User: The target is a tetratricopeptide repeat protein from Acaryochloridaceae: MMGCYLCVLLLAPRVALAQPLEQLKQQAEAAQKQQQYPQAVTLWQRVVKEQPMSADAYYNLGLSLHHQLKLDQAVIAYQKATQLNDQYGAAYINLGLAWMQIGDYDQAQLAFAGAIAAPNQTADLADTHTLAHYNLAILFTRLGNRERALQETQAVLELAPKFTLAQELLKQLQDP

The starting binder is a nanobody: EVQLVESGGGLVQAGGSLRLSCVASGITSFFLAAAWYRQPPGNERDWVATIFLRRTNYADSVKGRFTVSRDNAKNTLYLQMNSLEPEDTATYYCWDILRYIWGQGTLVTVSS

The two are predicted to dock like this:
């Protein structure tokens, strides 16, 4: 019994508890990839407790909260990410999206301008400047400001001529 | 209607300094998110500096030599350029990111 218990303890990740943060981050990333967002939130909350100055950890916490439609909490997490790293274009983009979903279009505009003010970064769908201009085009379309929406759509197509969503939006704006 | 007018460009010797101004005209005009870009002769427009809320960022090529600032009471964005090099020769543009308004540019020529 005791020898079996000691063998389990030696083979268990108790020795790896001297490095629990990396395992915790890997678990959080895995939960996120598997779309297990309640679990991902719990794990990222533990990561930010261990690394309160990690912009990436707050960003990923924000993403997981956002997918659960916990918009107010997602905004707080994304804001912390941008405070810790003011060049974090992806965090500004998703902050703007969360503000749009809340319905605060003034704050959304400011967040997307923050992404444009930050360095352009590669993201999954497109570069962050492209995504910021695209989301501003959507925002101004919803506000009925066709002229500004056209300007933003044209900015997207200058940056990414083959961006299908912007090509479709341009057609809609030109053919009311 | 808001318009942006740059000024302060000109000919300067290498090692010299210039301060560019970008004045916003309109009813109420505050620079919350703005940038300076430059277009060297025969080249594409390059990012120089950004001001967003209270934060500033600079291209590596100008970091430590250029400073962006604003005076909200005068609706003016500034670019202080020190230790100028011939490679800084360009037409300089200000851009109000939030309102999507570009200025018409001011030419800076840095001679050897």
């Amino acid at each position: 019994m005791m020898g079996c218990y000691l063998c389990v303890l030696l083979l268990a990740p108790r020795v790896a508890l001297a490095q629990p943060l990396e395992q915790l981050k890997q678990q959080a990333e895995a939960a996120q990839k598997q779309q297990q967002y309640p679990q991902a939130v719990t794990l990222w909350q533990r990561v930010v407790k261990e690394q309160p100055m990690s912009a990436d950890a707050y960003y990923n916490l924000g993403l997981s909260l956002h997918h659960q439609l916990k918009l107010d909490q997602a905004v707080i997490a994304y804001q912390k990410a941008t405070q810790l790293n003011d060049q974090y274009g992806a965090a500004y983009i998703n902050l703007g999206l969360a503000w749009m979903q809340i319905g605060d279009y003034d704050q959304a505009q400011l967040a997307f301008a923050g992404a444009i003010a930050a360095p352009n970064q590669t993201a999954d769908l497109a570069d962050t400047h492209t995504l910021a201009h695209y989301n501003l085009a959507i925002l101004f379309t919803r506000l009925g400001n066709r002229e500004r929406a056209l300007q933003e759509t044209q900015a997207v197509l200058e940056l990414a001529p083959k961006f299908t969503l912007a090509q479709e939006l341009l057609k809609q704006l030109q053919d009311p | 209607e808001v318009q942006l007018v740059e000024s302060g460009g000109g000919l300067v010797q290498a090692g010299g300094s210039l301060r560019l101004s970008c004045v916003a005209s309109g009813i109420t005009s505050f620079f919350l998110a703005a940038a300076w870009y430059r277009q060297p002769p025969g080249n594409e427009r390059d990012w120089v500096a950004t001001i967003f809320l209270r934060r500033t960022n600079y291209a590596d090529s100008v970091k430590g030599r250029f400073t962006v600032s604003r005076d909200n009471a005068k609706n003016t964005l500034y670019l202080q350029m020190n230790s100028l090099e011939p490679e800084d020769t360009a037409t300089y543009y200000c851009w109000d990111i939030l309102r999507y308004i570009w200025g018409q540019g001011t030419l800076v020529t840095v001679s050897s």

Where do they meet?

Model: The site is mostly helical. The target offers a largely nonpolar patch of Tyr92, Leu110, Ala113, Gly114, Ile116 and Ala117, with loop residues Asp86 and Gln87 on one side and His133, Arg148, Gln151, Glu152 and Ala155 on the other. Numbering is sequential along each chain, with no antibody scheme. All structures and binding effects here are computed, not measured.

User: Each candidate swaps binder residues in the parent, the best design so far. What does p.Tyr100Arg do?

Model: It is predicted to impair binding severely. Tyr100, in CDR3, lies against the target's His133, Arg148, Gln151 and Ala155, and with arginine no reliable pose emerges. Losing the ring and bringing positive charge near Arg148 could both matter.

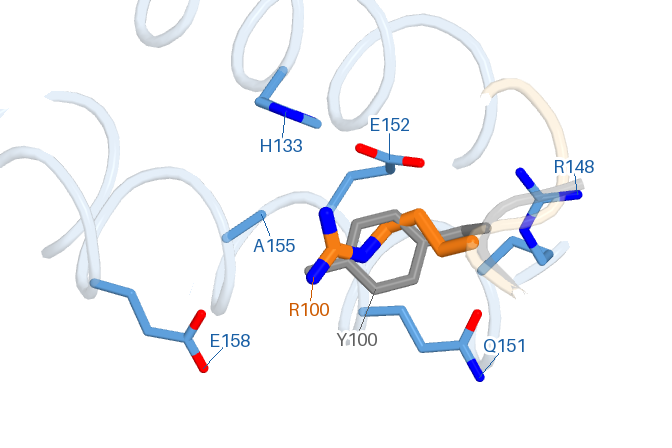
The swap p.Tyr100Arg near target His133, Arg148, Gln151 and Ala155, with the old side chain gray, the new one orange and target residues blue. Here and below, any dashes link polar atoms that lie close in one sampled model; some don't hold up in repeat predictions, and the text doesn't count them.

User: And the opposite charge, p.Tyr100Asp?

Model: That is also far inferior by the score, with no dependable placement. Aspartate might complement the target's Arg148, but it is short and Glu152 is nearby. Since both charges fare badly, the ring's broad surface probably matters.

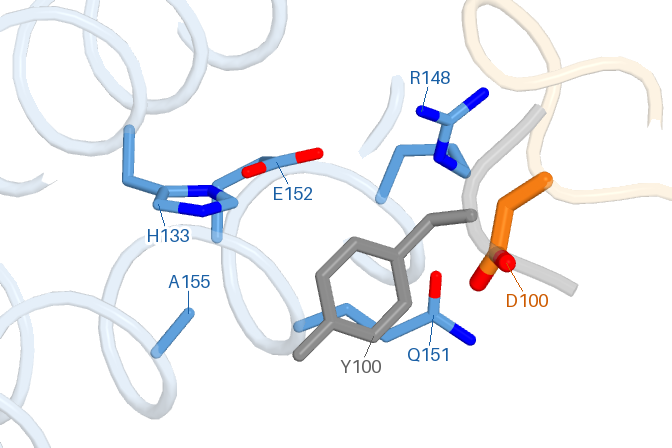
The swap p.Tyr100Asp near target His133, Arg148 and Glu152.

User: What about p.Asn57Tyr, p.Trp95Val and p.Leu98Tyr together?

Model: They are predicted to destabilize the complex greatly, leaving its geometry uncertain. In the parent, CDR2's Asn57 hydrogen-bonds to target Gln87, while in CDR3 Trp95 covers target Ile116 and His133, and Leu98 meets target Gln109. Valine would fill far less space than tryptophan, but the three effects cannot be separated.

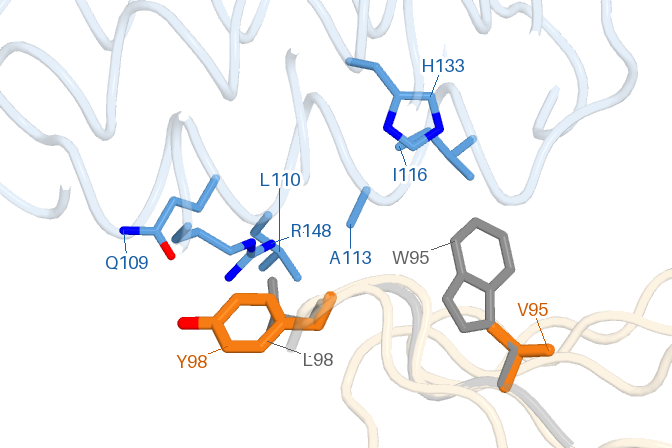
The swaps p.Leu98Tyr and p.Trp95Val, overlaid on the parent's pose, near target Gln109, Ile116 and His133.

User: How does p.Arg55Leu fare?

Model: The modelled interaction gets weaker. Leucine at this CDR2 position still touches target Asp86, but cannot complement its charge, which may be the cost. Elsewhere, Leu32 gains contact with target Leu110, and Tyr100 trades target Ala155 for Glu152.

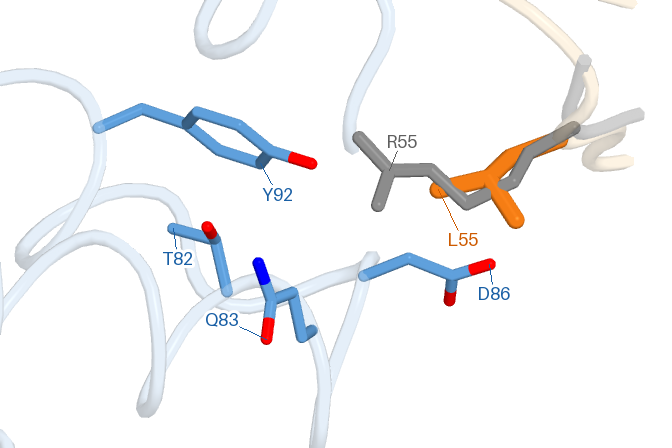
The swap p.Arg55Leu near target Asp86 and Tyr92.

User: Take p.Leu53Trp, p.Asn57Asp and p.Trp95Leu.

Model: This set is expected to hurt badly, and yields no trustworthy pose. It enlarges CDR2's Leu53, which rests on target Leu110, adds negative charge beside target Gln87 and Asp86, and shrinks the side chain covering target Ile116 and His133. Any of these could be responsible.

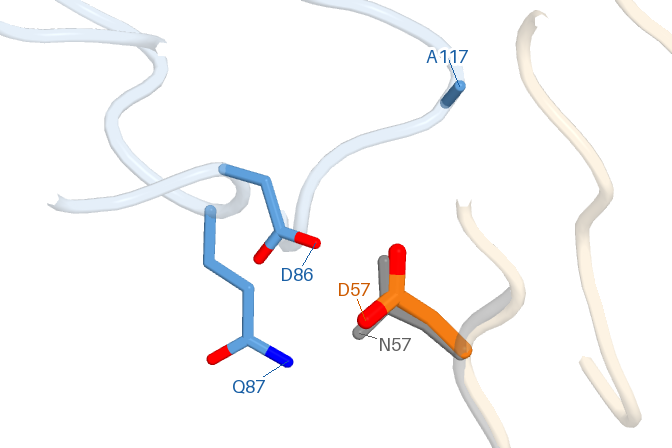
The swap p.Asn57Asp, overlaid on the parent's pose, near target Asp86 and Gln87.

User: What happens with p.Arg99Asn?

Model: It is predicted to improve binding, and this candidate becomes the parent. Both side chains only graze target Arg148, but neighboring Leu98 gains a backbone hydrogen bond to target Gln109 and contact with Leu110. Removing a positive charge near Arg148 may let CDR3 settle closer.

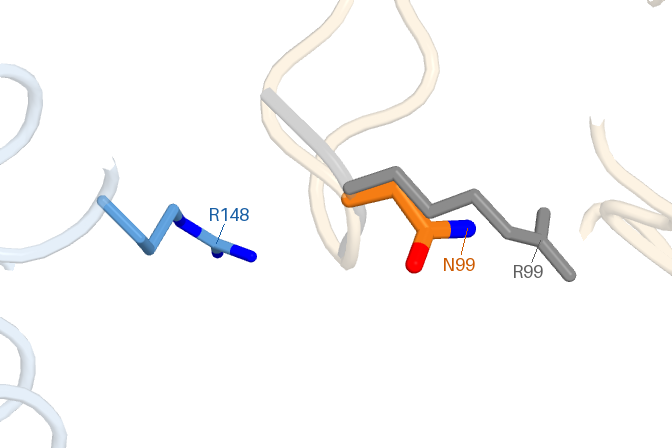
The swap p.Arg99Asn near target Arg148.

User: And p.Leu32Lys with p.Leu98Tyr?

Model: The modelled interaction gets stronger, so both swaps carry forward. In CDR1, Leu32 hardly reaches target Leu110, whereas Lys32 rests against it, presumably using its long hydrocarbon stem. Tyr98 keeps the backbone hydrogen bonds to target Gln109 and Arg148 and the packing against Gln109 and Leu110, though not Ala113. This candidate alone cannot apportion the credit.

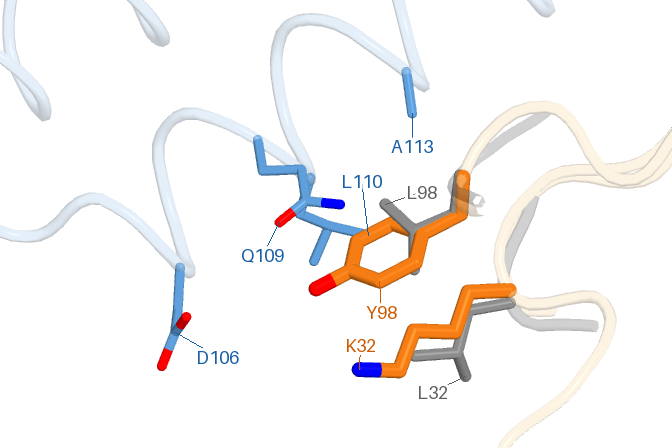
The swaps p.Leu98Tyr and p.Leu32Lys near target Asp106, Gln109 and Leu110.

User: How about p.Asn57Ile, p.Ile97Val and p.Tyr98Lys?

Model: By the score they are far inferior, with no convincing pose. Isoleucine cannot reproduce Asn57's hydrogen bond to target Gln87, valine shortens the CDR3 side chain covering target Ala113, Ile116 and Ala117, and lysine brings charge beside target Leu110. Which matters most is unresolved.

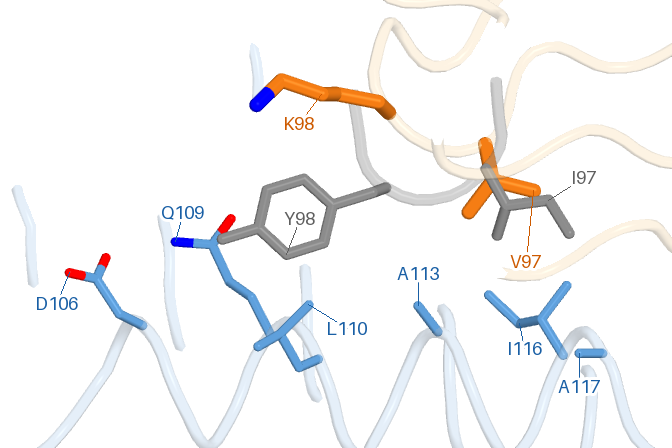
The swaps p.Tyr98Lys and p.Ile97Val near target Leu110, Ala113, Ile116 and Ala117.

User: What do p.Tyr98Phe and p.Tyr100Leu do?

Model: They are predicted to destabilize the complex. Phe98 retains tyrosine's contacts, but Leu100 keeps only target Gln151, giving up Arg148, Glu152 and Ala155. Trp95 also leaves target His133, and Thr50 loses a hydrogen bond to target Ala117's backbone, although Arg55 gains target Gln83. The missing ring at 100 is the likelier cause, though it is not isolated.

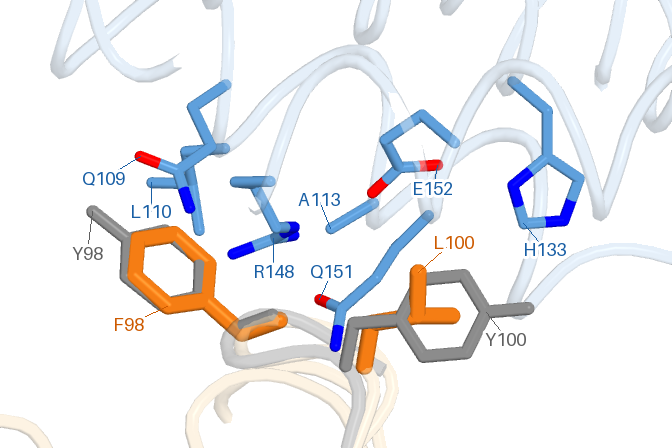
The swaps p.Tyr98Phe and p.Tyr100Leu near target Gln109, Arg148 and Gln151.

User: What about p.Phe52Ala?

Model: Predicted binding is greatly impaired, and no reliable pose remains. Phe52, in CDR2, spans the target's Tyr92, Leu110, Gly114 and Ala117. Glycine and alanine leave room on a helix for a flat ring to lie close, and a lone methyl group probably cannot fill it.

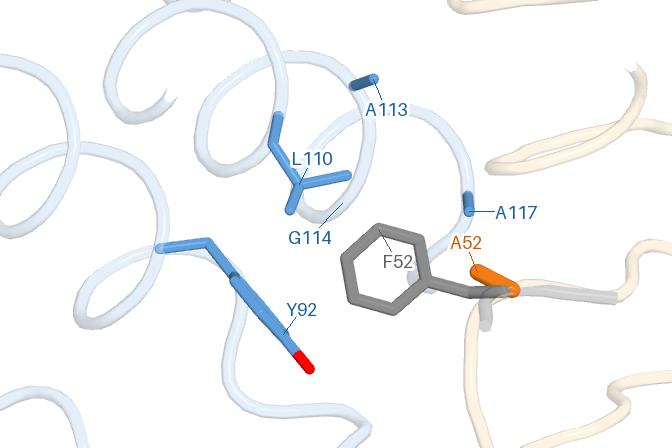
The swap p.Phe52Ala near target Tyr92, Leu110, Gly114 and Ala117.

User: And reverting with p.Tyr98Leu?

Model: The score is essentially unchanged, and the parent keeps Tyr98. Leucine makes the same backbone hydrogen bonds and packs against target Gln109 and Leu110, although Lys32's contact with target Leu110 and Thr50's hydrogen bond disappear. A ring thus seems optional at 98, which suggests Lys32 contributed more to the earlier paired gain.

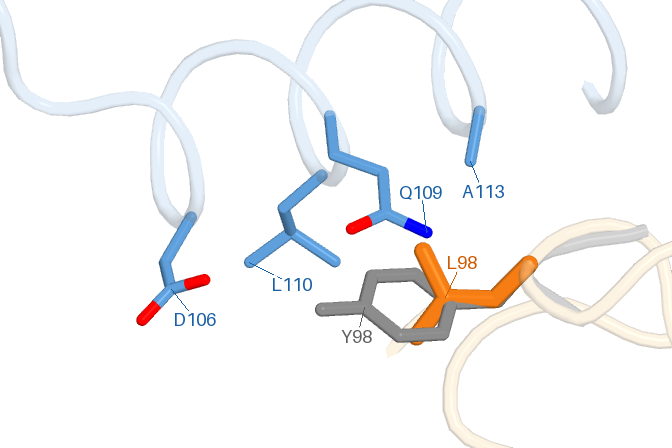
The swap p.Tyr98Leu near target Gln109 and Leu110.

User: Consider p.Phe30Ser, p.Arg55His and p.Tyr100Phe.

Model: This candidate is superior by the score and becomes the parent. Position 30, in CDR1, has no consistent target contact either way. In the previous parent, Arg55 forms a salt bridge with target Asp86 and a hydrogen bond to target Tyr92; His55 instead hydrogen-bonds to Asp86 while staying against it. Phe100 keeps target Arg148, Gln151, Glu152 and Ala155, so the hydroxyl looks dispensable. These contacts do not reveal the source of the gain.

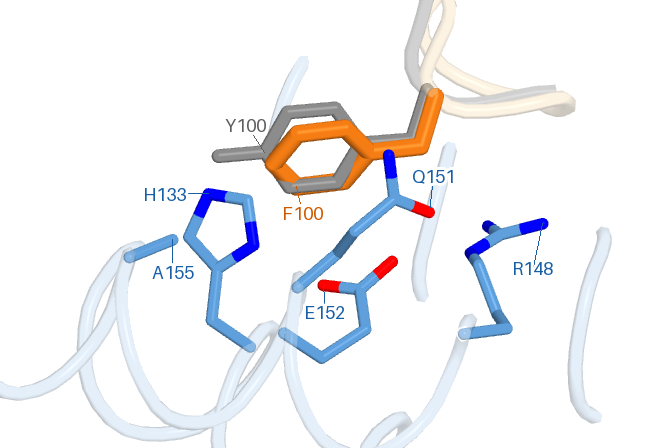
The swap p.Tyr100Phe near target Arg148, Gln151, Glu152 and Ala155.

User: What comes of p.Phe52Tyr, p.Tyr98Leu and p.Phe100Arg?

Model: The modelled interaction gets much weaker. Tyr52 keeps its packing and adds a hydrogen bond to target Leu110's backbone. Leu98 loses target Leu110 and the hydrogen bond to Gln109, while Arg100 merely brushes the surface phenylalanine covered. Ala33 and Trp95 also lose target Ala113 and His133, respectively. Arg100 is the main suspect, given its earlier result alone.

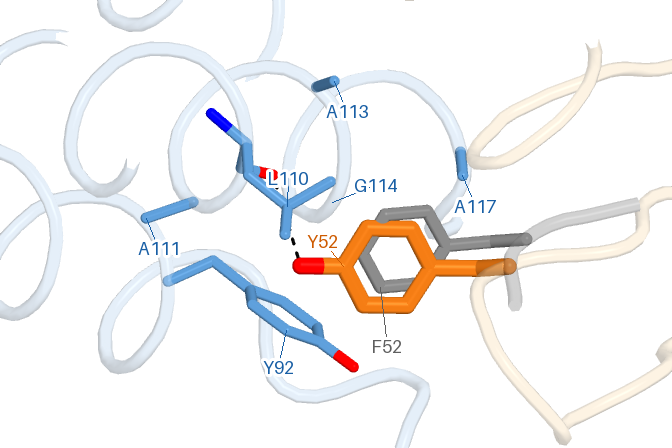
The swap p.Phe52Tyr near target Tyr92, Leu110 and Gly114.

User: How do p.Tyr98Lys and p.Asn99Gln fare?

Model: They are expected to hurt substantially, and the contacts do not explain why. Lys98 keeps tyrosine's backbone hydrogen bonds and packing, and Gln99, like asparagine, only skims target Arg148. A positive charge near target Leu110 and Arg148 might be costly, but that is conjecture.

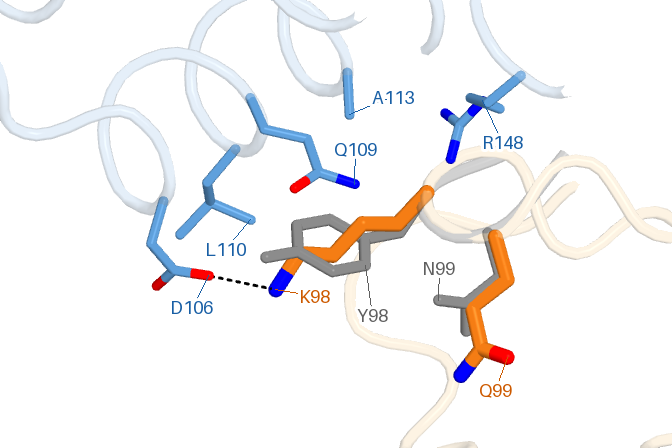
The swaps p.Tyr98Lys and p.Asn99Gln near target Gln109, Leu110 and Arg148.

User: And p.Phe52Gly, p.His55Leu and p.Asn99Lys?

Model: The complex is predicted to be strongly destabilized, with no credible pose. The swaps remove the ring over target Gly114, forfeit the hydrogen bond to target Asp86 and restore positive charge near target Arg148. Each echoes an earlier unfavorable result, so blame may be shared.

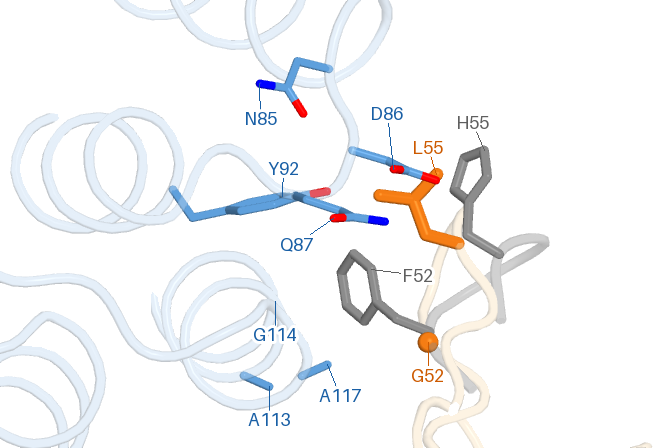
The swaps p.Phe52Gly and p.His55Leu, overlaid on the parent's pose, near target Asp86, Tyr92 and Gly114.

User: What about p.Asn99Pro with p.Phe100His?

Model: The pair is far inferior by the score, and its placement is uncertain. Asn99 scarcely meets the target, but proline could distort the backbone beside Tyr98's hydrogen bonds. Histidine offers a smaller, more polar ring than Phe100 to the surface from target Arg148 to Ala155. Either could contribute.

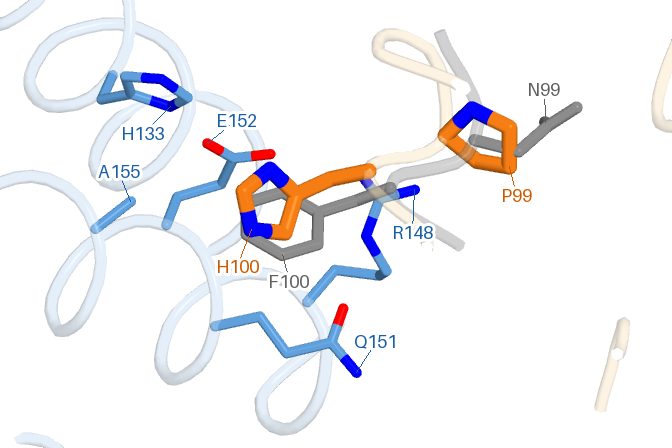
The swaps p.Phe100His and p.Asn99Pro near target Arg148, Gln151 and Ala155.

User: Take p.Phe52Leu, p.His55Asp and p.Tyr98Met.

Model: Together they are predicted to impair binding markedly. Leu52 keeps target Tyr92 and Gly114 but loses Leu110, Ala113 and Ala117. Asp55 replaces a hydrogen bond with a like charge beside target Asp86, and Lys32 leaves target Leu110. Met98 preserves tyrosine's contacts and adds target Ala113, so the CDR2 swaps look more responsible.

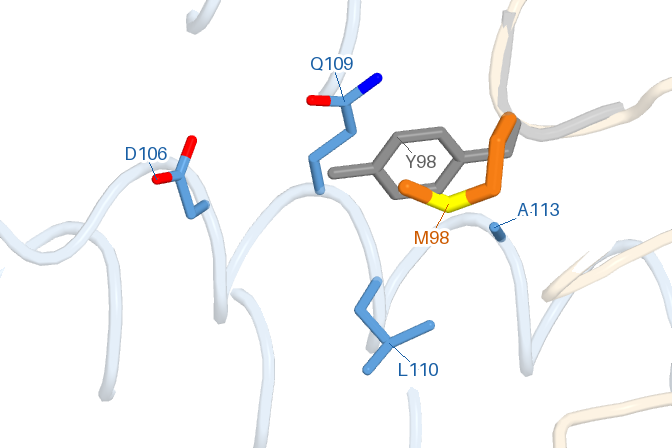
The swap p.Tyr98Met near target Gln109, Leu110 and Ala113.

User: What does p.Phe52Arg do?

Model: It is expected to hurt greatly, and no dependable pose forms. Phenylalanine covers the target's Tyr92, Leu110, Ala113, Gly114 and Ala117. Arginine is large too, but would probably bury a charge on this nonpolar patch, so size alone seems insufficient.

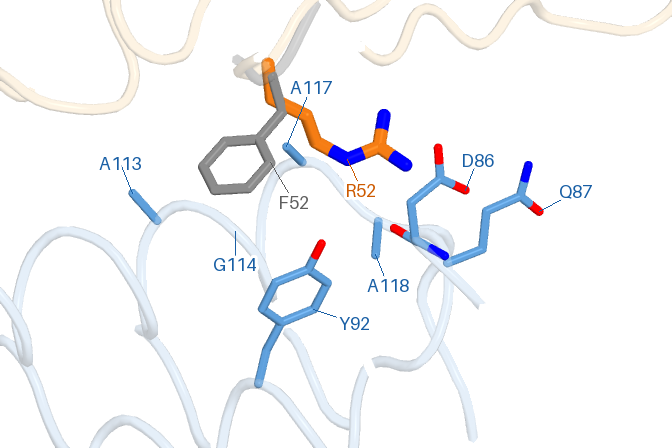
The swap p.Phe52Arg, overlaid on the parent's pose, near target Tyr92, Ala113, Gly114 and Ala117.

User: Which design is best overall?

Model: The one carrying p.Phe30Ser, p.Leu32Lys, p.Arg55His, p.Leu98Tyr, p.Arg99Asn and p.Tyr100Phe. It is far superior to the start by the score, and its predicted interface is confident.

Its sequence is: EVQLVESGGGLVQAGGSLRLSCVASGITSSFKAAAWYRQPPGNERDWVATIFLRHTNYADSVKGRFTVSRDNAKNTLYLQMNSLEPEDTATYYCWDIYNFIWGQGTLVTVSS

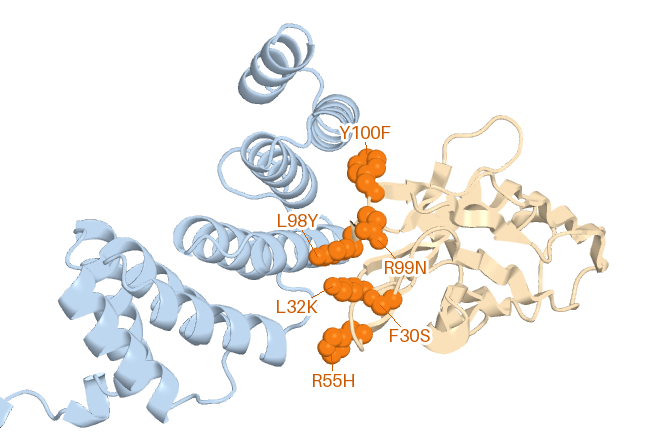
The whole final complex, with the target pale blue, the binder pale orange and side chains that differ from the start as orange spheres.

User: What does this target want from a binder?

Model: The predictions favor two aromatic anchors: phenylalanine at binder position 52, over the target's nonpolar patch around Gly114, and phenylalanine or tyrosine at 100, along target Arg148 to Ala155. Trp95 and Ile97 cover target Ile116 and its surroundings, and Asn57 meets target Gln87, though these three change only in combinations, so their individual importance is uncertain.

Position 98 supplies backbone hydrogen bonds to target Gln109 and Arg148 and accepts tyrosine or leucine. The predictions also favor a hydrogen-bond donor such as histidine or arginine at 55, facing target Asp86, neutral asparagine at 99, and probably lysine at 32, beside target Leu110.

They argue against small or charged residues at either anchor and leucine at 55. More tentatively, they discourage negative charge beside target Asp86, positive charge at binder positions 98 and 99, and proline at 99.